A nanobody against a Crateriforma WYL domain-containing protein

The starting design is a 113-residue nanobody (VHH) modelled against a WYL domain-containing protein from Crateriforma, possibly just one domain of it. Every structure and binding change described here is a computational prediction, not an observation.

Target: MTERELKRMRSLLMKASDPDRYAARIQYIDADGKVTDRIISPIRMTTPTTVRALCLQREEVRQFRLASIRTIELVPAHEVTMGRESEW

Starting design: EVQLVESGGGVVQPGGSLRLSCVASRITVSNHWMAWYRQTPGNQRDWLATISPRGSLLYADSVKGRFTVSRDNAKNTVYLQMNSLRPEDTALYYCRDLNDDYWGQGTLVTVSS

Co-folded model of the target and the binder:
């Protein structure tokens, strides 16, 4: 992962830290190598390359390695619905 | 170090209401992501609700519309207002500081006829 990619990712995570406006949709490669789709609300960076976030589908707080985030995009808060939280 | 002390638990009939309090020390609740969880015997702690430093509110589907999280910054306290209580809401309720991962000791809520 390049420094430019890290800087862009941190910028998107910062914007998604306001859950009234955004969440972040990510494709995440877990420890088993599985790619999963997640909707997260970032809480804070714990290191320069890890973020603590609330994972809305799993209703849990965990740490995500930025190097394991395959894709990231902002999602407007109004597009995060109850049914989607339940089904993810 | 940091202490979170929950209170307000008790026994209530179905349909009743309770207000839980979480008093914090050595952190400022308005600067942290604060959350409520509950736990039944033999199960993991389930997330219920979160209040962000900006005052943004997030709720689990199971409690949305019945539970309300709020805070009083002057008292350094987070509240959980629980309405329309059901027997399945019977649990030990915990306050959690999501920024630094501190937990309170829990307060027991029993909903029973």
């Amino acid at each position: 992962m390049t420094e430019r990619e890290l800087k862009r990712m941190r910028s998107l995570l910062m914007k998604a830290s306001d859950p009234d406006r955004y969440a972040a949709r990510i494709q995440y490669i877990d420890a088993d190598g599985k790619v999963t789709d997640r909707i997260i609300s970032p809480i804070r960076m714990t290191t320069p390359t890890t973020v603590r976030a609330l994972c809305l589908q799993r209703e849990e707080v965990r740490q995500f390695r930025l190097a394991s985030i395959r894709t990231i995009e902002l999602v407007p808060a109004h597009e995060v619905t109850m049914g989607r939280e339940s089904e993810w | 170090e940091v202490q979170l002390v929950e209170s307000g638990g008790g026994v209530v009939q179905p349909g009743g209401s309770l207000r839980l309090s979480c008093v914090a020390s050595r952190i400022t609740v308005s600067n942290h992501w604060m959350a409520w969880y509950r736990q039944t015997p033999g199960n993991q702690r389930d997330w219920l609700a979160t209040i962000s430093p900006r005052g943004s509110l997030l709720y689990a589907d199971s409690v949305k519309g019945r539970f309300t999280v709020s805070r009083d910054n002057a008292k350094n306290t987070v509240y959980l207002q629980m309405n329309s209580l059901r027997p399945e809401d019977t649990a030990l309720y915990y306050c959690r500081d999501l920024n630094d991962d501190y937990w309170g000791q829990g307060t027991l809520v029993t909903v029973s006829s």

Numbering is sequential along each chain, not by an antibody scheme. The binder's CDR1 and CDR2 gather around the target's Asp18–Pro19–Asp20 loop, CDR3 lies against strands carrying target Ile43, Arg44, Arg52 and Val61, and framework Trp47 rests on target Leu54 and Glu59. Each trial makes substitutions in the binder and is compared with the working design, the best so far.

Trial 1. L58Y replaces a CDR2 leucine that packs on the target's Pro19. The modelled interface deteriorates sharply, and the variant has no reliable pose. A rigid ring with a polar tip may fit poorly where the leucine sits.

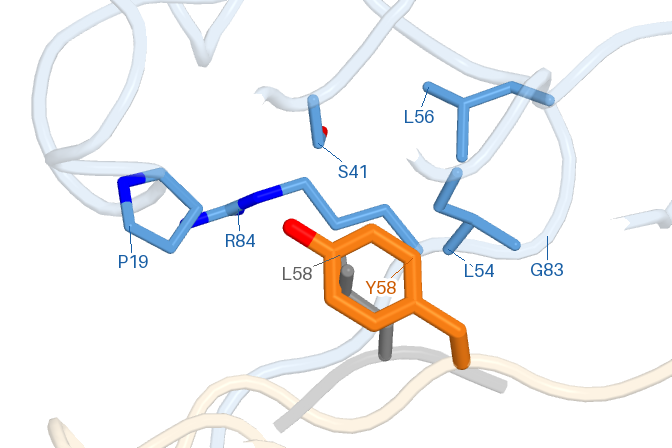
L58Y near target Pro19, Leu54 and Leu56, with the old side chain gray, the new one orange and target residues blue. Dashes in these pictures mark polar contacts in a single prediction; only those that persist from model to model count as bonds in the text.

Trial 2. R96Y removes a CDR3 positive charge lying close to the target's Arg52. The variant is predicted to bind far worse and cannot be placed with confidence. Relieving repulsion ought to be favorable, so the contacts do not explain this result.

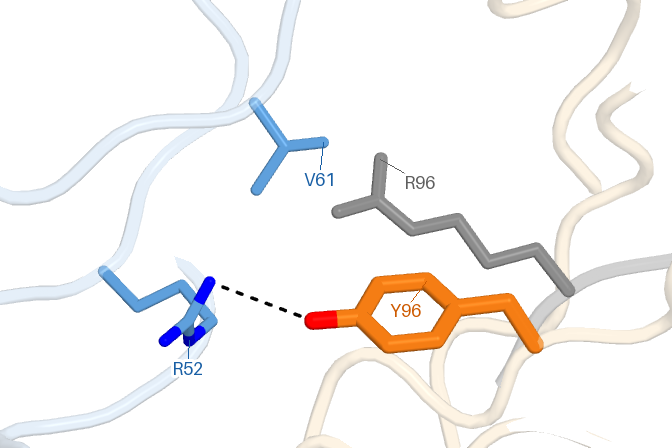
R96Y beside target Arg52 and Val61.

Trial 3. L98V shortens a CDR3 side chain that rests on target Ile43 and Val61. This is expected to hurt badly, and no dependable pose emerges. Valine is still hydrophobic, so leucine's reach and shape probably matter.

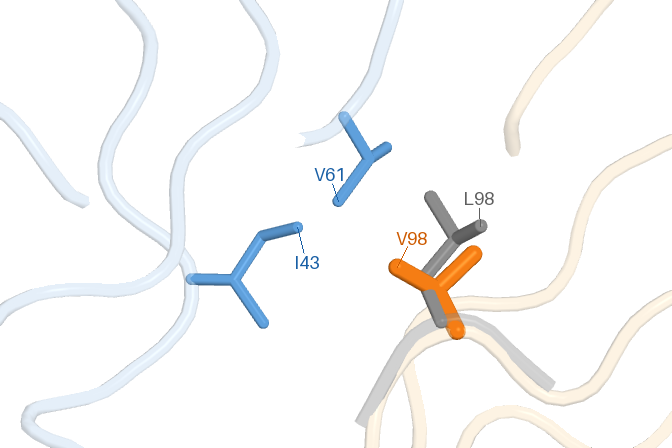
L98V overlaid on the earlier pose, with target Ile43 and Val61.

Trial 4. R54G, L98F and N99D come together. In CDR2, Arg54 packs and forms a salt bridge with target Asp18; in CDR3, Leu98 covers target Ile43 and Val61, and Asn99 has a backbone hydrogen bond with target Arg44. Predicted binding is much worse, with the pose unresolved. The lost salt bridge and a bulky ring at 98 are both plausible causes.

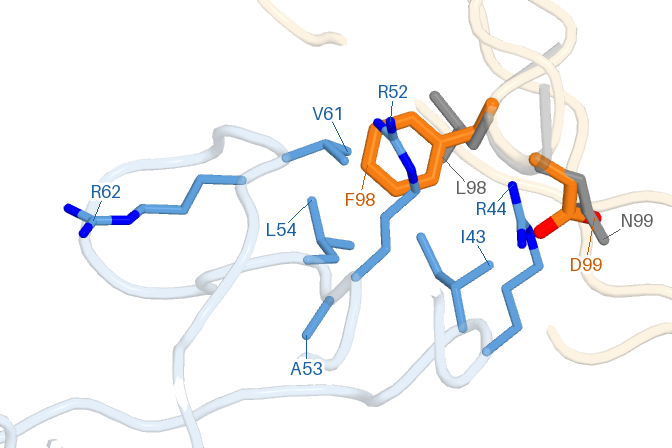
L98F and N99D on the earlier pose, near target Ile43, Arg44, Arg52 and Val61.

Trial 5. W33F shrinks the CDR1 ring that packs on target Pro19, Ser41 and Ile43, while R54K changes the partner of target Asp18. The modelled interface improves greatly, and this becomes the working design. Phe33 packs only on Ile43, and Lys54 keeps the salt bridge. Binder Ser52 now meets target Pro19, and binder Asp61 gains a backbone hydrogen bond with target Glu59, despite their like charges. Binder Arg96 is no longer close to target Arg52. A slight reseating may explain the gain, but neither substitution can be credited alone.

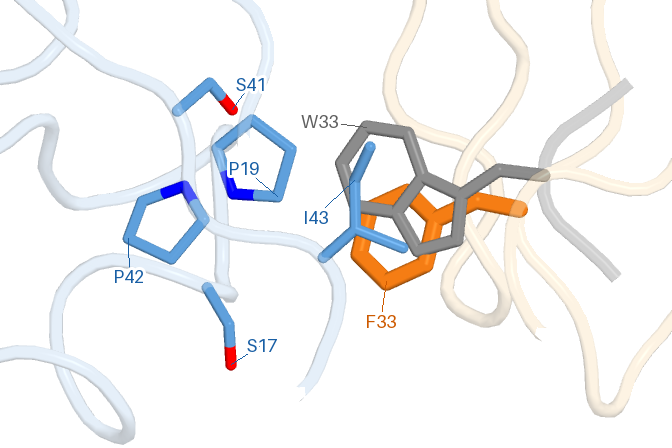
W33F with target Pro19, Ser41 and Ile43.

Trial 6. F33E puts a charge in place of the ring on target Ile43, and Y59W enlarges a CDR2 residue that only grazes target Glu59. The pair is expected to hurt severely, leaving the binder's position uncertain. A carboxylate against isoleucine is the likelier problem, though Trp59 may contribute.

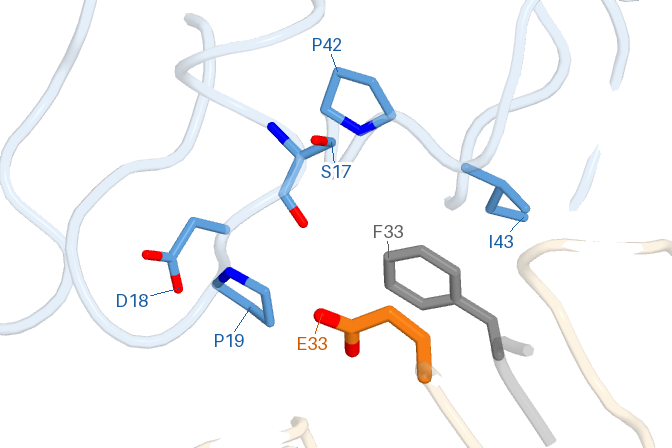
F33E near target Pro19, Pro42 and Ile43.

Trial 7. L58P, Y59M and L98E alter the binder's packing on target Pro19, its marginal contact with Glu59, and its hold on Ile43 and Val61. Leu98 by now also has a backbone hydrogen bond with target Arg52. The variant is predicted to bind much worse and finds no convincing pose. Proline may distort CDR2, and glutamate is a poor match for a hydrophobic patch.

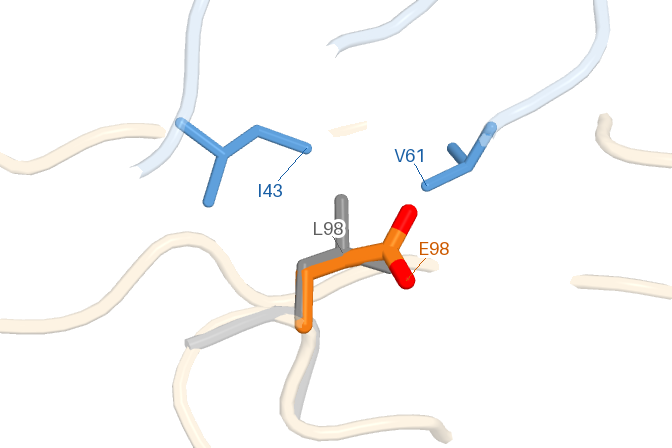
L98E superimposed on the earlier pose, by target Ile43 and Val61.

Trial 8. F33L removes the aromatic ring from target Ile43. S56A takes the hydroxyl from a CDR2 serine that packs on target Pro19 and Asp20 and hydrogen-bonds to the latter. The modelled interface deteriorates heavily, with no trustworthy placement. Either loss could be responsible, and this trial cannot separate them.

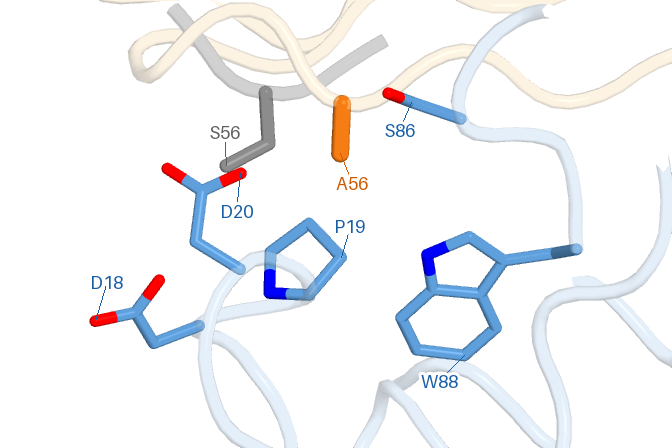
S56A beside target Asp18, Pro19 and Asp20.

Trial 9. F33Y, S52R and D100Y change residues that respectively pack on target Ile43, pack on Pro19 and form a salt bridge with Arg44. Together they are expected to hurt a great deal, and the pose is indeterminate. Arginine may crowd the target loop, while tyrosine at 100 in CDR3 cannot keep the charge pair.

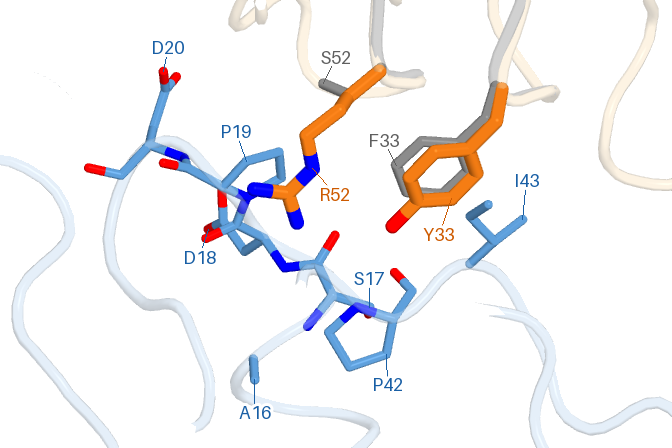
F33Y and S52R on the earlier pose, near target Asp18, Pro19, Asp20 and Ile43.

Trial 10. F33E and L98K put charges at two binder positions that pack on target Ile43, the second also touching Val61. Predicted binding falls steeply, and the model settles on no clear arrangement. Covering these nonpolar side chains with charged groups probably costs too much lost hydration.

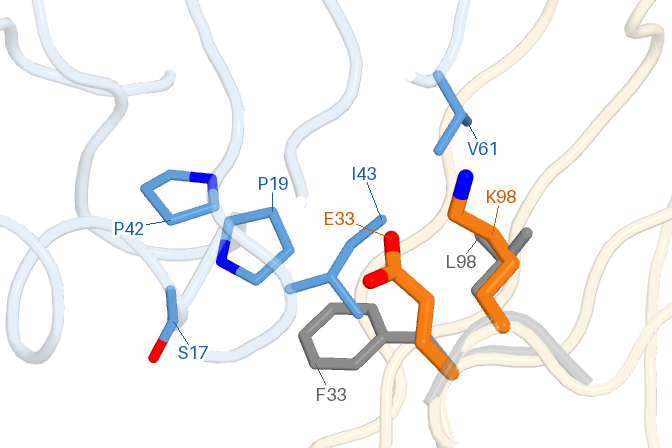
L98K and F33E laid onto the earlier pose, around target Ile43 and Val61.

Trial 11. F33W restores tryptophan over target Ile43, and S56A again removes the hydroxyl bonded to target Asp20. N99T replaces a residue that packs on target Arg44 and has backbone hydrogen bonds with Arg44 and Arg52. The variant is predicted to bind better and becomes the working design. Trp33 reaches Pro19 as well as Ile43, Ala56 still packs on Pro19 and Asp20, and Thr99 keeps the backbone bonds but not the packing. The broader ring may drive the gain, though it is not tested alone. In hindsight, Leu33 looks the likelier cause in trial 8, and Lys54 the likelier help in trial 5.

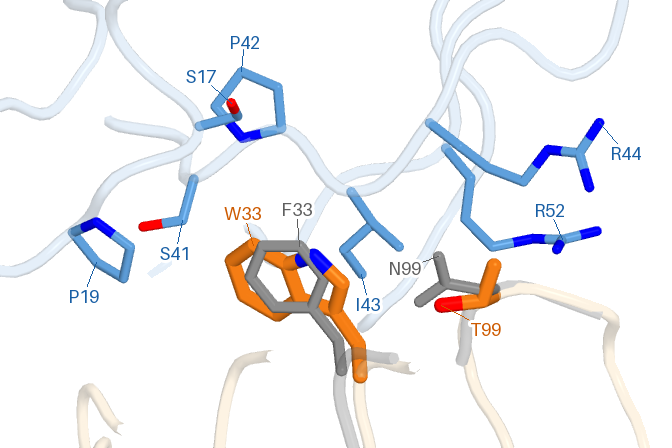
F33W and N99T with target Pro19, Ile43, Arg44 and Arg52.

Trial 12. A56H enlarges the residue against target Pro19 and Asp20, and D101S removes a CDR3 aspartate that packs and forms a salt bridge with target Arg52. The modelled interface deteriorates drastically, and no pose is well supported. Crowding at the loop, the missing charge pair or both could account for it.

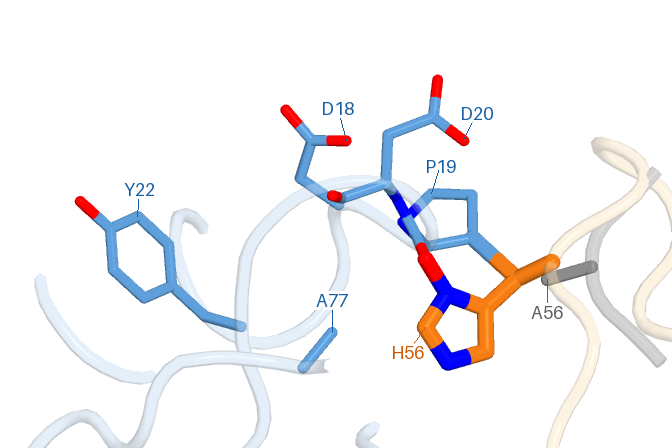
A56H near target Asp18, Pro19 and Asp20.

Trial 13. L98S puts a small polar residue in place of the leucine on target Ile43 and Val61. This variant is predicted to bind far worse, with no secure docking position. As with valine, the shorter side chain probably leaves the patch poorly covered.

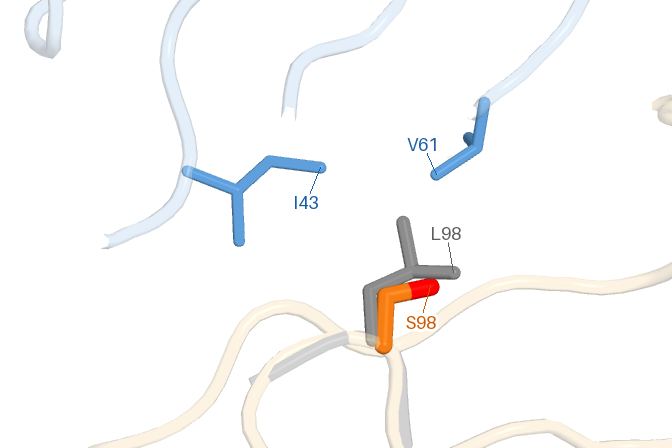
L98S overlaid on the earlier pose, facing target Ile43 and Val61.

Trial 14. W33R exchanges the ring on target Pro19 and Ile43 for a long, charged side chain. The change is expected to hurt. Arg33 still packs on both, and it hydrogen-bonds to the backbone of target Ser17, Ser41 and Pro42 and to the Ser41 side chain. Binder Ser52 and Lys54 gain hydrogen bonds with target Asp20, which Lys54 also packs on. However, binder Ala56 and Leu58 lose their packing on target Pro19, and Leu58 also leaves target Leu54. The added polar contacts apparently do not repay the lost hydrophobic fit.

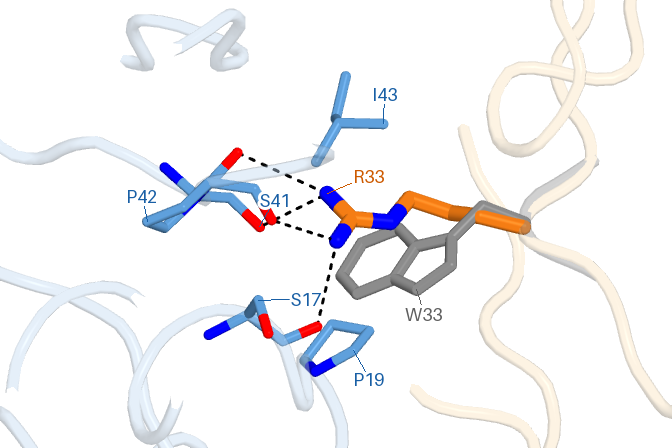
W33R with the old binder laid onto the new pose, among target Ser17, Pro19, Ser41, Pro42 and Ile43.

Trial 15. T99W enlarges a residue whose contacts are backbone hydrogen bonds with target Arg44 and Arg52. The modelled interface improves, and the variant is carried forward as the working design. Trp99 keeps those bonds and adds packing on target Ile43 and Arg44. The indole probably helps by extending the hydrophobic cover and lying along the arginine side chain.

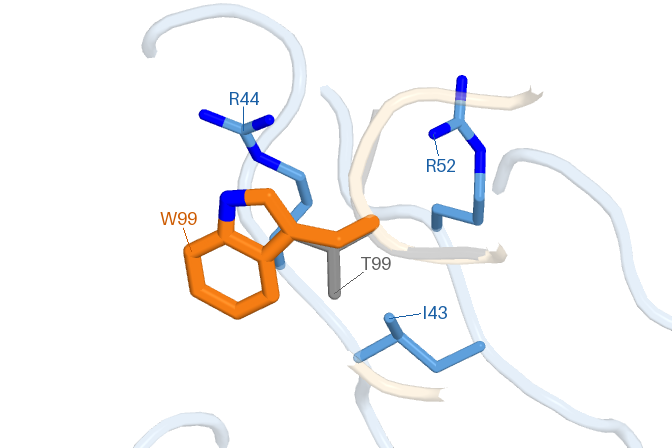
T99W with target Ile43, Arg44 and Arg52.

Trial 16. A56W, L58Q and L98V change binder residues that pack on target Pro19 and Asp20, on Pro19 and Leu54, and on Ile43 and Val61, respectively. The combination is expected to hurt greatly and yields no credible pose. Val98 was already unfavorable alone, so little can be concluded about the other two.

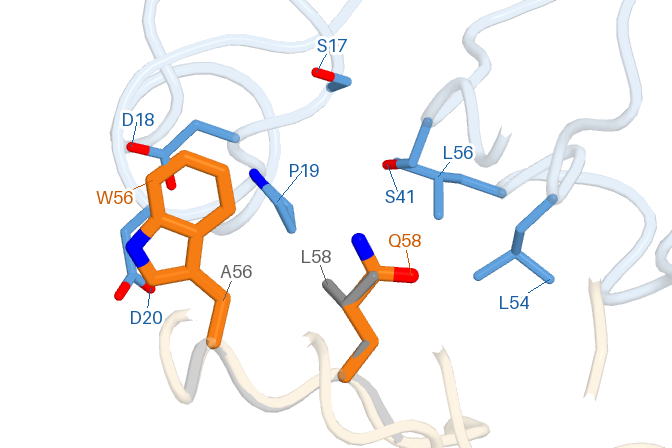
L58Q and A56W on the earlier pose, near target Pro19, Asp20 and Leu54.

Trial 17. L58M and L98I are conservative substitutions of the leucines on target Pro19 and Leu54 and on target Ile43 and Val61. The variant is predicted to bind much worse, and its placement is unreliable. Both residues remain nonpolar and similar in size, suggesting that exact shape matters at one or both positions.

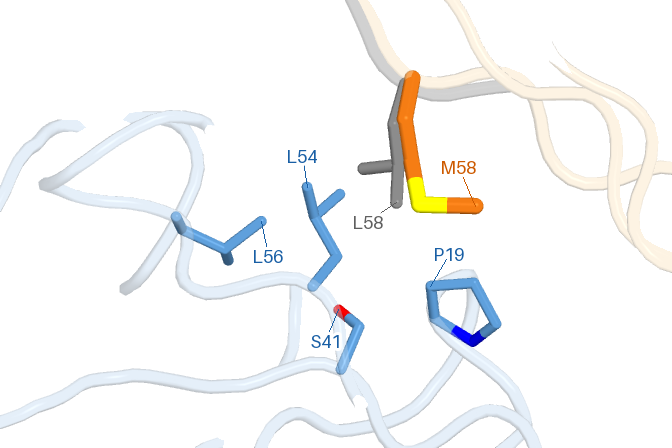
L58M superimposed on the earlier pose, by target Pro19 and Leu54.

Trial 18. A56R and L58W add bulk where the binder meets target Pro19, Asp20 and Leu54, while D100W removes the salt bridge with target Arg44. The modelled interface deteriorates severely, with no firm pose. Arginine could in principle pair with Asp20, but crowding or the lost bridge may outweigh that.

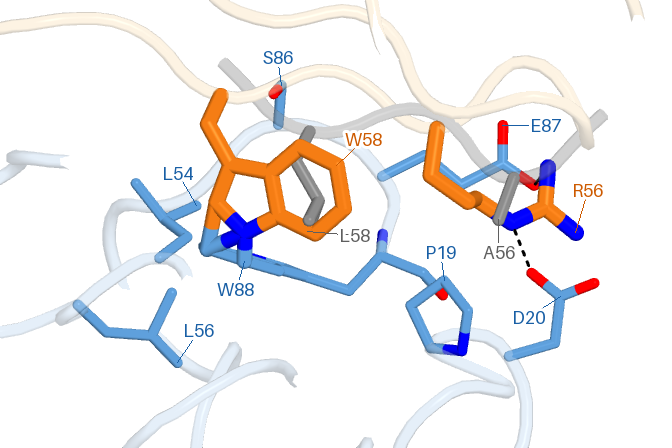
L58W and A56R near target Pro19, Asp20 and Leu54.

Trial 19. A56K, W99H and D101Q replace the alanine against target Pro19 and Asp20, the ring on target Ile43 and Arg44, and the charged partner of target Arg52. Predicted binding is far worse, and the complex cannot be modelled with confidence. Reduced packing, the lost salt bridge and a long side chain at 56 may all contribute.

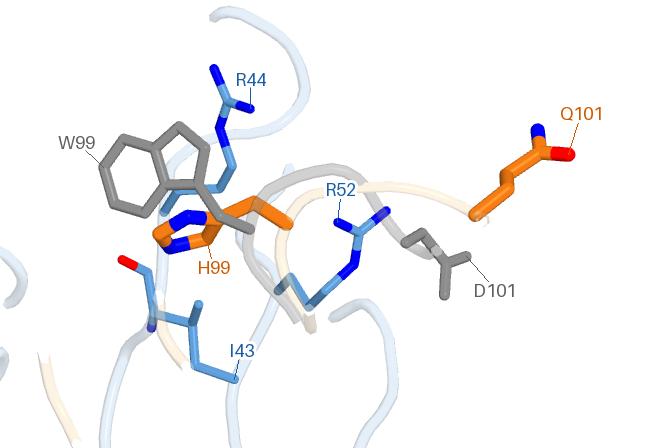
W99H and D101Q on the earlier pose, with target Ile43, Arg44 and Arg52.

The best design overall comes from trial 15 and differs from the start by R54K, S56A and N99W. It has a confidently modelled interface and is predicted to bind far better than the starting design.

Final design: EVQLVESGGGVVQPGGSLRLSCVASRITVSNHWMAWYRQTPGNQRDWLATISPKGALLYADSVKGRFTVSRDNAKNTVYLQMNSLRPEDTALYYCRDLWDDYWGQGTLVTVSS

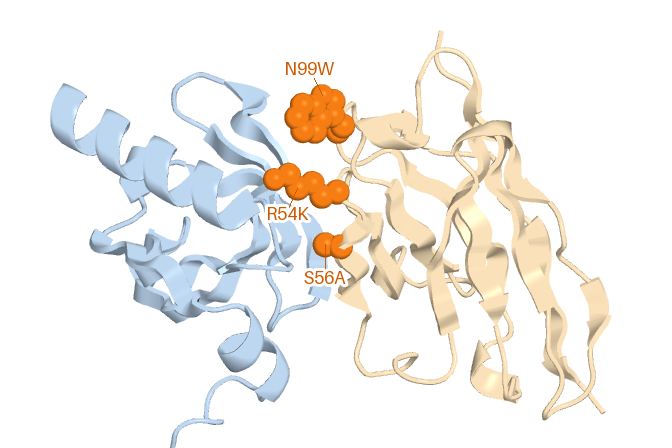
The whole final complex, with the target pale blue, the binder pale orange and side chains that differ from the start as orange spheres.

The predictions favor close hydrophobic cover of the target's Pro19, Ile43, Leu54 and Val61. On the binder, that means tryptophan at 33 to span Pro19 and Ile43 (phenylalanine also serves), leucine at 58 and 98, and tryptophan at 99 over Ile43 and Arg44. Framework Trp47 adds packing on Leu54 and Glu59, but is never varied. Position 56 appears to suit a small residue, although larger ones are tried only in combinations.

Around this core, the favored design pairs binder Lys54 with target Asp18, Asp100 with Arg44 and Asp101 with Arg52, while positions 98 and 99 supply backbone hydrogen bonds to those arginines. No trial isolates the value of an individual salt bridge, but every variant that removes one fares much worse. The predictions argue against replacing either leucine, even conservatively, putting charge at 33 or 98, exchanging binder Arg96 for tyrosine, or trading packing on Pro19 for extra hydrogen bonds.